# Tuning a minibinder against the flagellar chaperone FliS

The target is the flagellar secretion chaperone FliS, from Gammaproteobacteria.

Target sequence: MYSTNSAAAQYKRINTESALEQANPHQLIQMLMNGAIERLIQAKAAMQNGDIPLKGLLLGKATMIIAGLQSSLDPKHSRDLVDNLDALYDYMQRRLLEANIKNDPVMIDEVSNLMRTVKSAWDAIAPAA

Starting binder: MSGLSSSEISYYEEYEKAKKAFLKALKALYNLIYAVEDGKNIKKELKEFKKRLKEFAKYGDPFLIEFFLYWLKKLESQ

Co-folded model of the target and the binder:
Amino acid sequence: MYSTNSAAAQYKRINTESALEQANPHQLIQMLMNGAIERLIQAKAAMQNGDIPLKGLLLGKATMIIAGLQSSLDPKHSRDLVDNLDALYDYMQRRLLEANIKNDPVMIDEVSNLMRTVKSAWDAIAPAA
Amino acid sequence: MSGLSSSEISYYEEYEKAKKAFLKALKALYNLIYAVEDGKNIKKELKEFKKRLKEFAKYGDPFLIEFFLYWLKKLESQ
């Protein structure tokens, strides 16, 4: 209940304000989002193949990239949007830790889907010419 | 939970070191990008980014090293 409706509102706010005031590097964020998604796909496959060390490594790398996205938030923009997206990235990191501990691929899928939604909103923003 | 082995403790310590190095390299990359966008002399920011990338490379995921190198090449050619 908490994350689904709140996540949609966060994406809408970011998309609107990013189109007007965003000055951060658009392509850099796209590459980090893609890198996280790819690591999550590979981690799920490793988990399903029983390769526990590889799964842990890949979830760790995805979690680190998400921490990087979180650190990229500019506190000079809307405080509500930054706080909400910060909380979403924090949730993703906590969920991936739980997925790793419980060896649960559904939790990996949940975070993958959240990241794809964030990326879709980010991709819809035209980079500055 | 309280039964963490020596290898498990070492894994968490190594992860935290890698994460710190990654975040420092990422911050230096942002500073470099903004300096380029502002039309400023970038010598200081470029030197700092190269330093942080070298430190991160000791721990690094090949993808993230390639990511940083892509940006280094792109920004040096600007």
């Amino acid at each position: 209940m908490y994350s689904t409706n709140s996540a949609a509102a966060q994406y809408k706010r970011i998309n609107t304000e990013s189109a007007l005031e965003q000055a951060n590097p658009h392509q850099l964020i796209q590459m980090l989002m893609n890198g996280a998604i790819e690591r999550l796909i590979q981690a799920k496959a490793a988990m399903q193949n029983g390769d526990i060390p590889l799964k842990g490594l890949l979830l760790g790398k995805a979690t680190m990239i998400i921490a990087g996205l979180q650190s990229s938030l500019d506190p000079k923009h809307s405080r509500d949007l930054v706080d909400n997206l910060d909380a979403l990235y924090d949730y993703m990191q906590r969920r991936l830790l739980e997925a790793n501990i419980k060896n649960d691929p559904v939790m990996i899928d949940e975070v993958s889907n959240l990241m794809r939604t964030v990326k879709s909103a980010w991709d819809a923003i035209a980079p500055a010419a | 939970m309280s039964g963490l082995s020596s290898s498990e403790i070492s894994y968490y310590e190594e992860y935290e070191k890698a994460k710190k190095a990654f975040l420092k390299a990422l911050k230096a990359l942002y500073n470099l990008i903004y300096a380029v966008e502002d039309g400023k002399n970038i010598k200081k920011e470029l030197k700092e980014f190269k330093k942080r990338l070298k430190e991160f490379a000791k721990y690094g995921d090949p993808f993230l090293i390639e990511f940083f190198l892509y940006w280094l090449k792109k920004l040096e050619s600007q």

Every structure here, and every gain, loss or tie, is a computational estimate rather than a measurement.

## Round 1: Glu37→Met + Phe63→Trp

The binder's Glu37, on helix 1, grazes the target's Ala23, while Phe63, on helix 3, rests against the target's Gly35, Arg39 and Ile65. So here's the deal with this variant: it is predicted to bind far better, and it becomes the incumbent.

Met37 settles onto the target's Pro25, and Trp63 keeps the old ring's partners. Both mutations plausibly bury more nonpolar surface, but they arrive together, so neither can claim the credit.

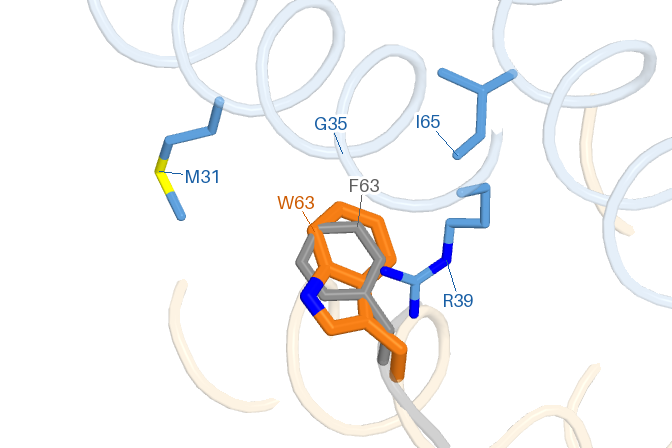
Phe63→Trp beside the target's Met31, Gly35, Arg39 and Ile65, with the old side chain gray, the new one orange and target residues blue. Throughout, dashed lines are the polar contacts of just the one model drawn; the text goes by what most predictions agree on, which may be fewer bonds.

## Round 2: Trp71→Phe

Trp71, on helix 3, lies against the target's Ala23, Gln27, Leu28 and Met31. With phenylalanine there, predicted binding drops sharply.

The smaller ring keeps the other partners but loses Gln27, suggesting that this patch needs tryptophan's full breadth.

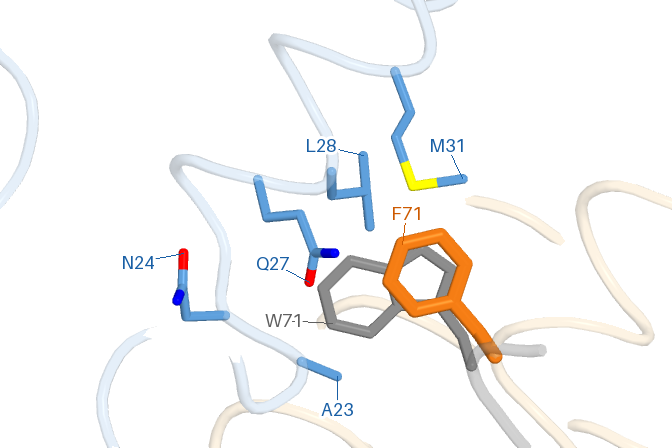
Trp71→Phe with the target's Ala23, Gln27, Leu28 and Met31.

## Round 3: Trp63→Tyr

Trp63 covers the target's Gly35, Arg39 and Ile65. In the model, tyrosine at this spot disfavors binding.

Tyr63 hydrogen-bonds to the backbone of the target's Met31 but lets go of Ile65. Glycine leaves room on a helix surface, and a broad ring probably fills it more profitably than a narrower one with a polar tip.

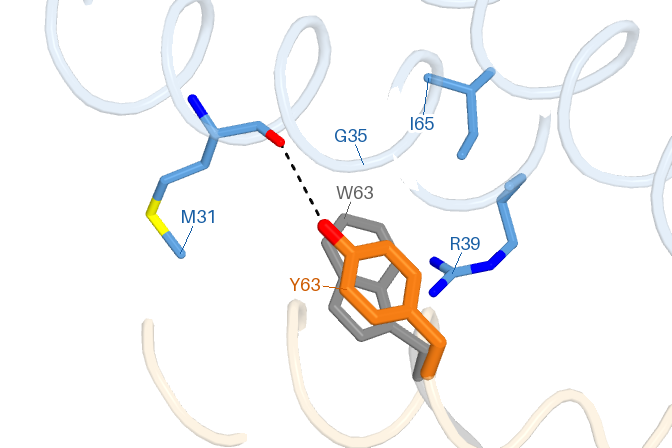
Trp63→Tyr with the target's Met31, Gly35, Arg39 and Ile65.

## Round 4: Ile33→Ser + Phe56→Gln

Ile33, on helix 1, contacts the target's Pro25 and Leu28, and Phe56, on helix 2, only brushes its Met64. The computed verdict on the pair: strongly destabilizing for binding.

Ser33 hardly reaches Pro25, and Gln56 has no lasting target contact. Lost hydrophobic packing could explain this, as could a loosened binder core, and the two mutations can't be separated.

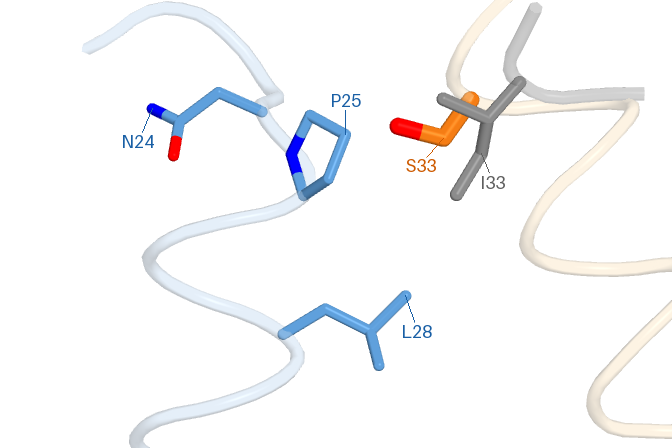
Ile33→Ser with the target's Asn24, Pro25 and Leu28.

## Round 5: Ala18→Glu

Ala18, on helix 1, just reaches the target's Met64. In this model, glutamate appears to leave the binder better at binding, so it joins the incumbent.

Glu18 forms a salt bridge with the target's Lys61 and leans on Met64. Its methylene groups likely add packing while its negative tip meets a complementary charge.

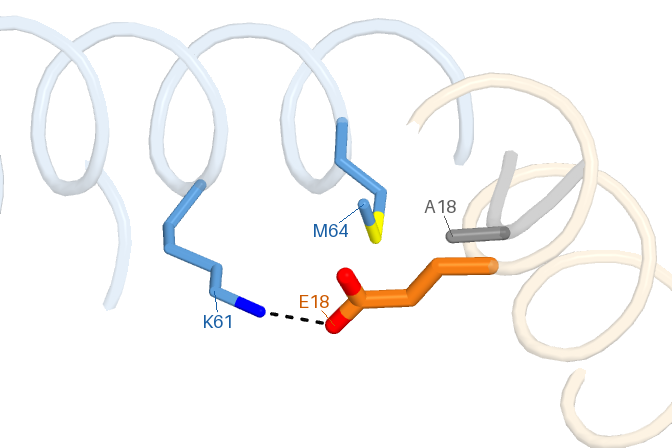
Ala18→Glu with the target's Lys61 and Met64.

## Round 6: Trp71→Phe

This mutation returns with Glu18 in place and Trp71 touching the target's Gln27, Leu28 and Met31. The predicted outcome, against the incumbent, is a large loss.

Phe71 reaches the target's Ala23 but again gives up Gln27. The repeat supports a need for the larger ring.

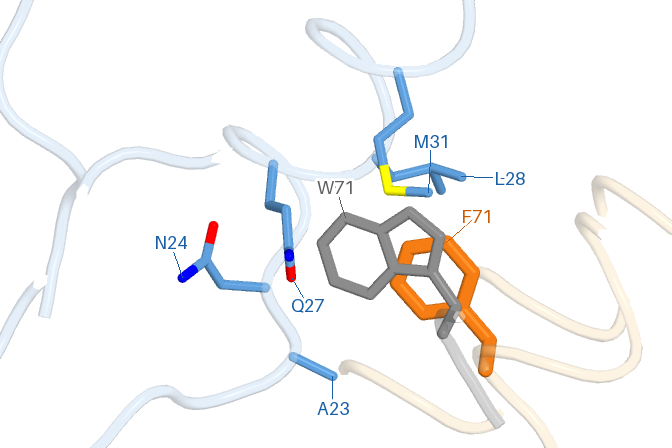
Trp71→Phe in the Glu18 background, with the target's Ala23, Gln27, Leu28 and Met31.

## Round 7: Ser6→Pro

Ser6, early in helix 1, makes no consistent contact with FliS. The proline variant is predicted to bind about the same, so serine stays.

Pro6 also stays clear of the target, and helices often tolerate proline near their start.

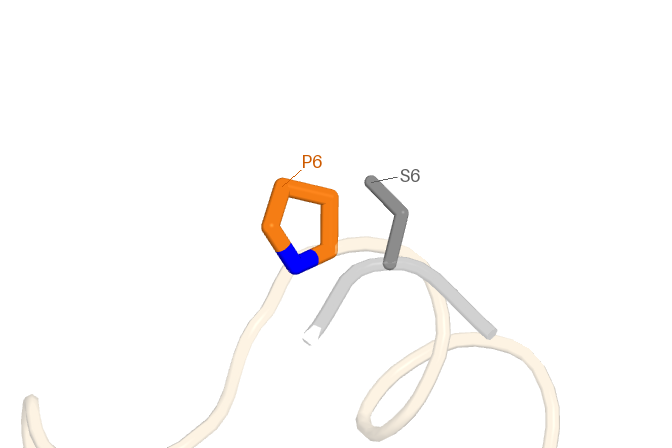
Ser6→Pro, with no target residue close enough to draw.

## Round 8: Lys74→Ser

Lys74, on helix 3, skims the target's Ala19 through Gln22, plus Gln27. Given serine, modelled binding stays level, and the incumbent stands.

Ser74 holds no contact with the target, which suggests that the lysine's glancing touches contribute little.

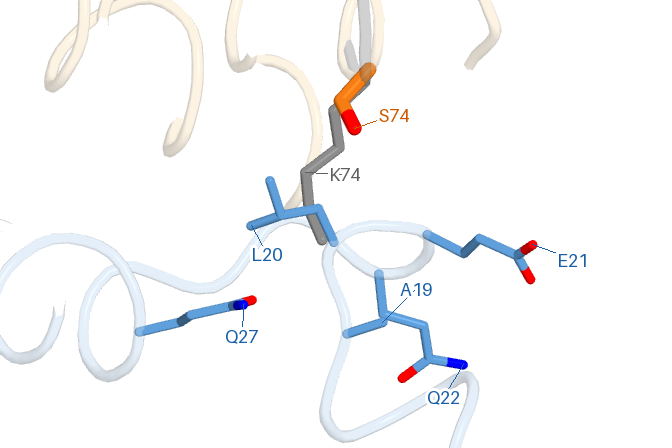
Lys74→Ser with the target's Ala19, Leu20, Glu21, Gln22 and Gln27.

## Round 9: Phe22→Glu

Phe22, on helix 1, sits against the target's Met64 and Ile65. Glutamate here is predicted to disfavor binding heavily.

The variant can't be docked with confidence, so its contacts are unknown. Trading an aromatic ring for a charge against a greasy surface is the likely problem.

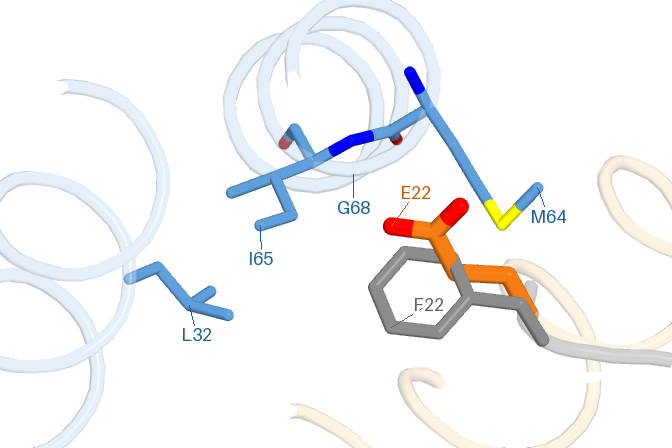
Phe22→Glu laid onto the earlier design's pose, with the target's Leu32, Met64, Ile65 and Gly68.

## Round 10: Leu26→Val

Leu26, on helix 1, meets the target's Leu28, Leu32 and Gly68. The modelled verdict on valine: severely destabilizing for binding.

Val26 only grazes the target's Gly68 and Ser72, and the binder's Tyr30 loses its hydrogen bond to Ser72. Valine is hydrophobic too, but seems too short to reach the target's leucines.

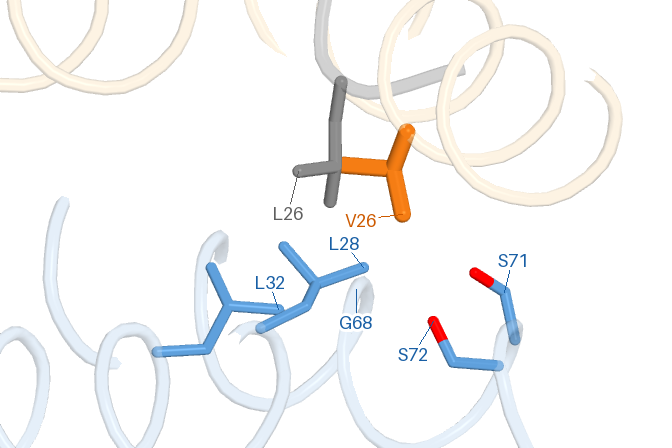
Leu26→Val with the target's Leu28, Leu32, Gly68 and Ser72.

## Round 11: Phe67→Leu

Phe67, on helix 3, presses on the target's Leu28, Met31 and Leu32. In this model, leucine appears to improve binding, and the variant takes over as incumbent.

Leu67 keeps only Met31, and the binder's Leu26 loses touch with the target's Leu28, so the contacts don't explain the gain. Perhaps the smaller side chain lets the helices seat more comfortably.

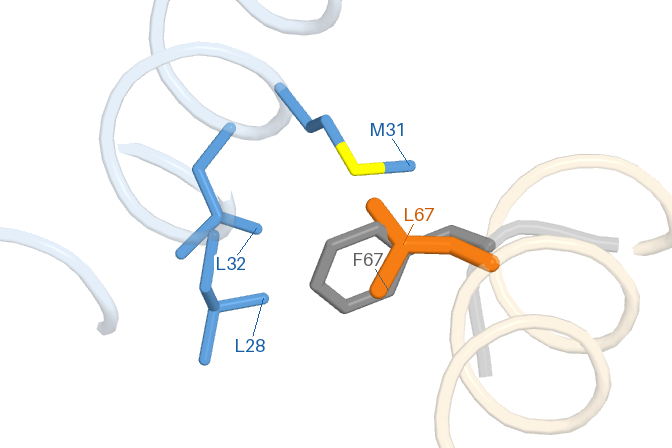
Phe67→Leu with the target's Leu28, Met31 and Leu32.

## Round 12: Tyr15→Phe

Tyr15, on helix 1, rests on the target's Gly60 and hydrogen-bonds to the backbone of Gly60 and Met64. The predicted outcome for phenylalanine is a wash, and tyrosine remains.

Phe15 lies on both residues, and the binder's Phe56 now reaches Met64 too. Packing apparently makes up for the missing hydroxyl.

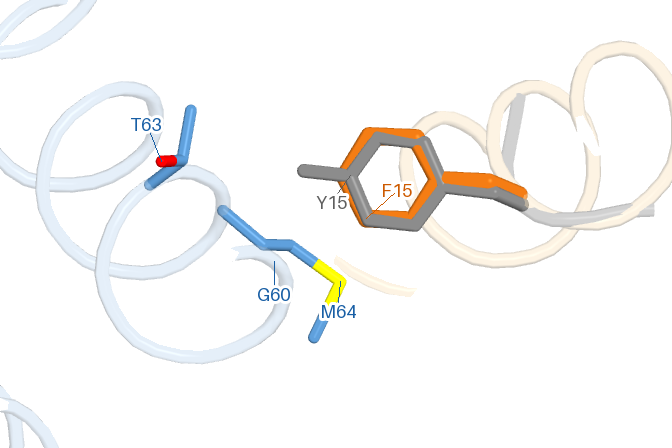
Tyr15→Phe with the target's Gly60, Thr63 and Met64.

## Round 13: Leu26→Phe + Leu29→Met

On helix 1, Leu26 now touches the target's Leu32 and Gly68, and Leu29 its Leu28. Here's the deal with this pair: it is predicted to bind far worse.

Phe26 adds contacts with the target's Leu28 and Ser72, and Met29 stays on Leu28, but the binder's Tyr30 loses its hydrogen bond to Ser72. Crowding is a plausible cause, though neither mutation is tested alone.

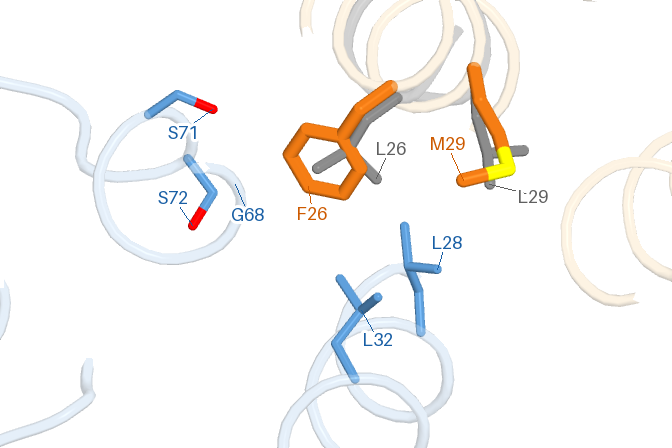
Leu26→Phe + Leu29→Met with the target's Leu28, Leu32, Gly68 and Ser72.

## Round 14: Lys74→Leu

In the current incumbent, Lys74 brushes the target's Gln22 and Gln27. With leucine, computed binding holds steady, so lysine is kept.

Leu74 picks up the target's Ala23 to no evident benefit. With charged, small and greasy side chains all faring alike, this position looks peripheral.

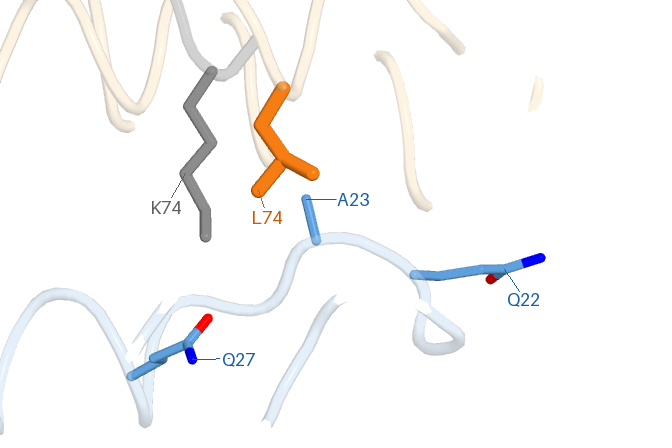
Lys74→Leu with the target's Gln22, Ala23 and Gln27.

## Round 15: Phe22→Gly

This mutation removes the ring that lies on the target's Met64 and Ile65. In the model, it strongly disfavors binding.

Gly22 makes no stable target contact, and new polar contacts elsewhere don't compensate. Glycine may also weaken the helix, but it shares with glutamate the loss of hydrophobic bulk, the likeliest common cause.

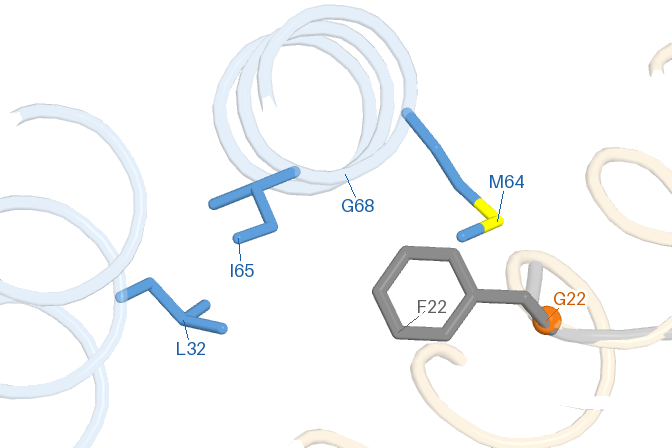
Phe22→Gly with the target's Leu32, Met64, Ile65 and Gly68.

## Round 16: Trp63→Thr

Trp63 now lies over the target's Gly35 and Arg39. The computed verdict on threonine: destabilizing for binding.

Thr63 hydrogen-bonds to Arg39 but no longer covers Gly35. As with tyrosine, a new hydrogen bond seems a poor trade for tryptophan's surface.

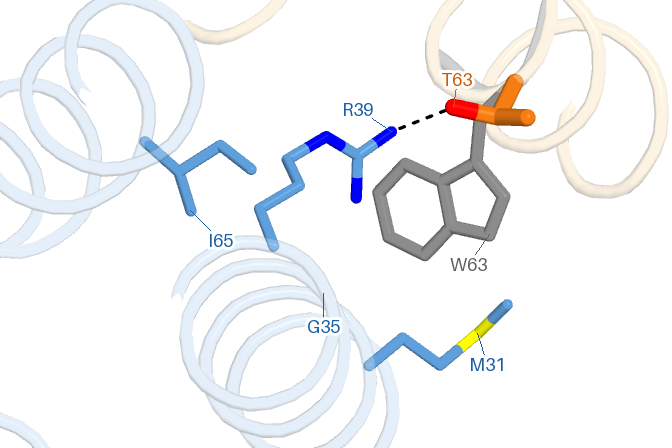
Trp63→Thr with the target's Met31, Gly35, Arg39 and Ile65.

## Round 17: Tyr30→Ile

Tyr30, on helix 1, contacts the target's Pro25, Leu28 and Ser72, with a hydrogen bond to the serine. In this model, isoleucine appears to leave binding no better or worse, and the incumbent holds.

Ile30 retains only packing on Ser72, so the contacts don't account for the tie. It does suggest that losing this hydrogen bond is not enough to explain rounds 10 and 13.

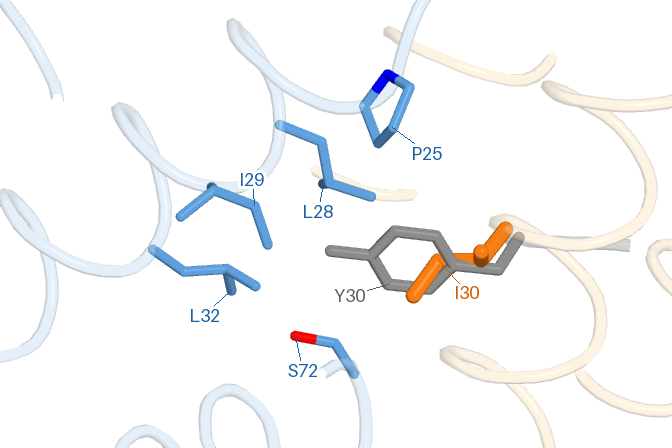
Tyr30→Ile with the target's Pro25, Leu28 and Ser72.

## Round 18: Leu67→Ala

Leu67 rests against the target's Met31. The predicted outcome for alanine, compared with the incumbent, is a heavy loss.

Ala67 still touches Met31 but probably leaves a cavity. Since leucine beats both phenylalanine and alanine, the site appears to prefer an intermediate size.

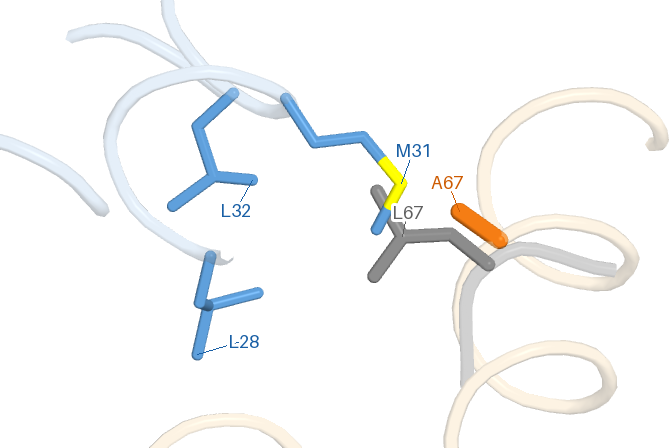
Leu67→Ala with the target's Leu28, Met31 and Leu32.

## The final design

The best design is the round 11 incumbent, carrying Ala18→Glu + Glu37→Met + Phe63→Trp + Phe67→Leu. It is predicted to bind far better than the start, with a confidently modelled interface.

Final binder: MSGLSSSEISYYEEYEKEKKAFLKALKALYNLIYAVMDGKNIKKELKEFKKRLKEFAKYGDPWLIELFLYWLKKLESQ

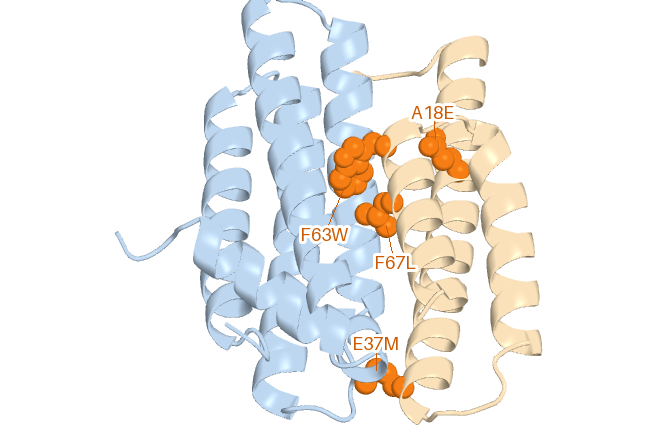
The final complex, with the target pale blue, the binder pale orange and side chains that differ from the start as orange spheres.

## What FliS wants from a binder

The predictions favor well-fitted hydrophobic side chains on binder helices 1 and 3. They favor Phe22 on the target's Met64 and Ile65, Leu26 on its Leu32 and Gly68, Trp63 over its Gly35 and Arg39, a mid-sized Leu67 on its Met31, and Trp71 across its Gln27, Leu28 and Met31.

They also favor an acidic residue at binder position 18, facing the target's Lys61. Nonpolar residues at binder positions 33 and 37, near the target's Asn24 and Pro25, look useful, though that evidence comes from paired mutations. Binder positions 6, 15, 30 and 74 tolerate the substitutions tried.

The modelled results argue against charge or glycine at binder position 22, shrinking Leu26 or Trp71, going as small as alanine at 67, and trading Trp63 for a hydrogen bond. They also caution against adding bulk just to gain contacts, since fit appears to matter more.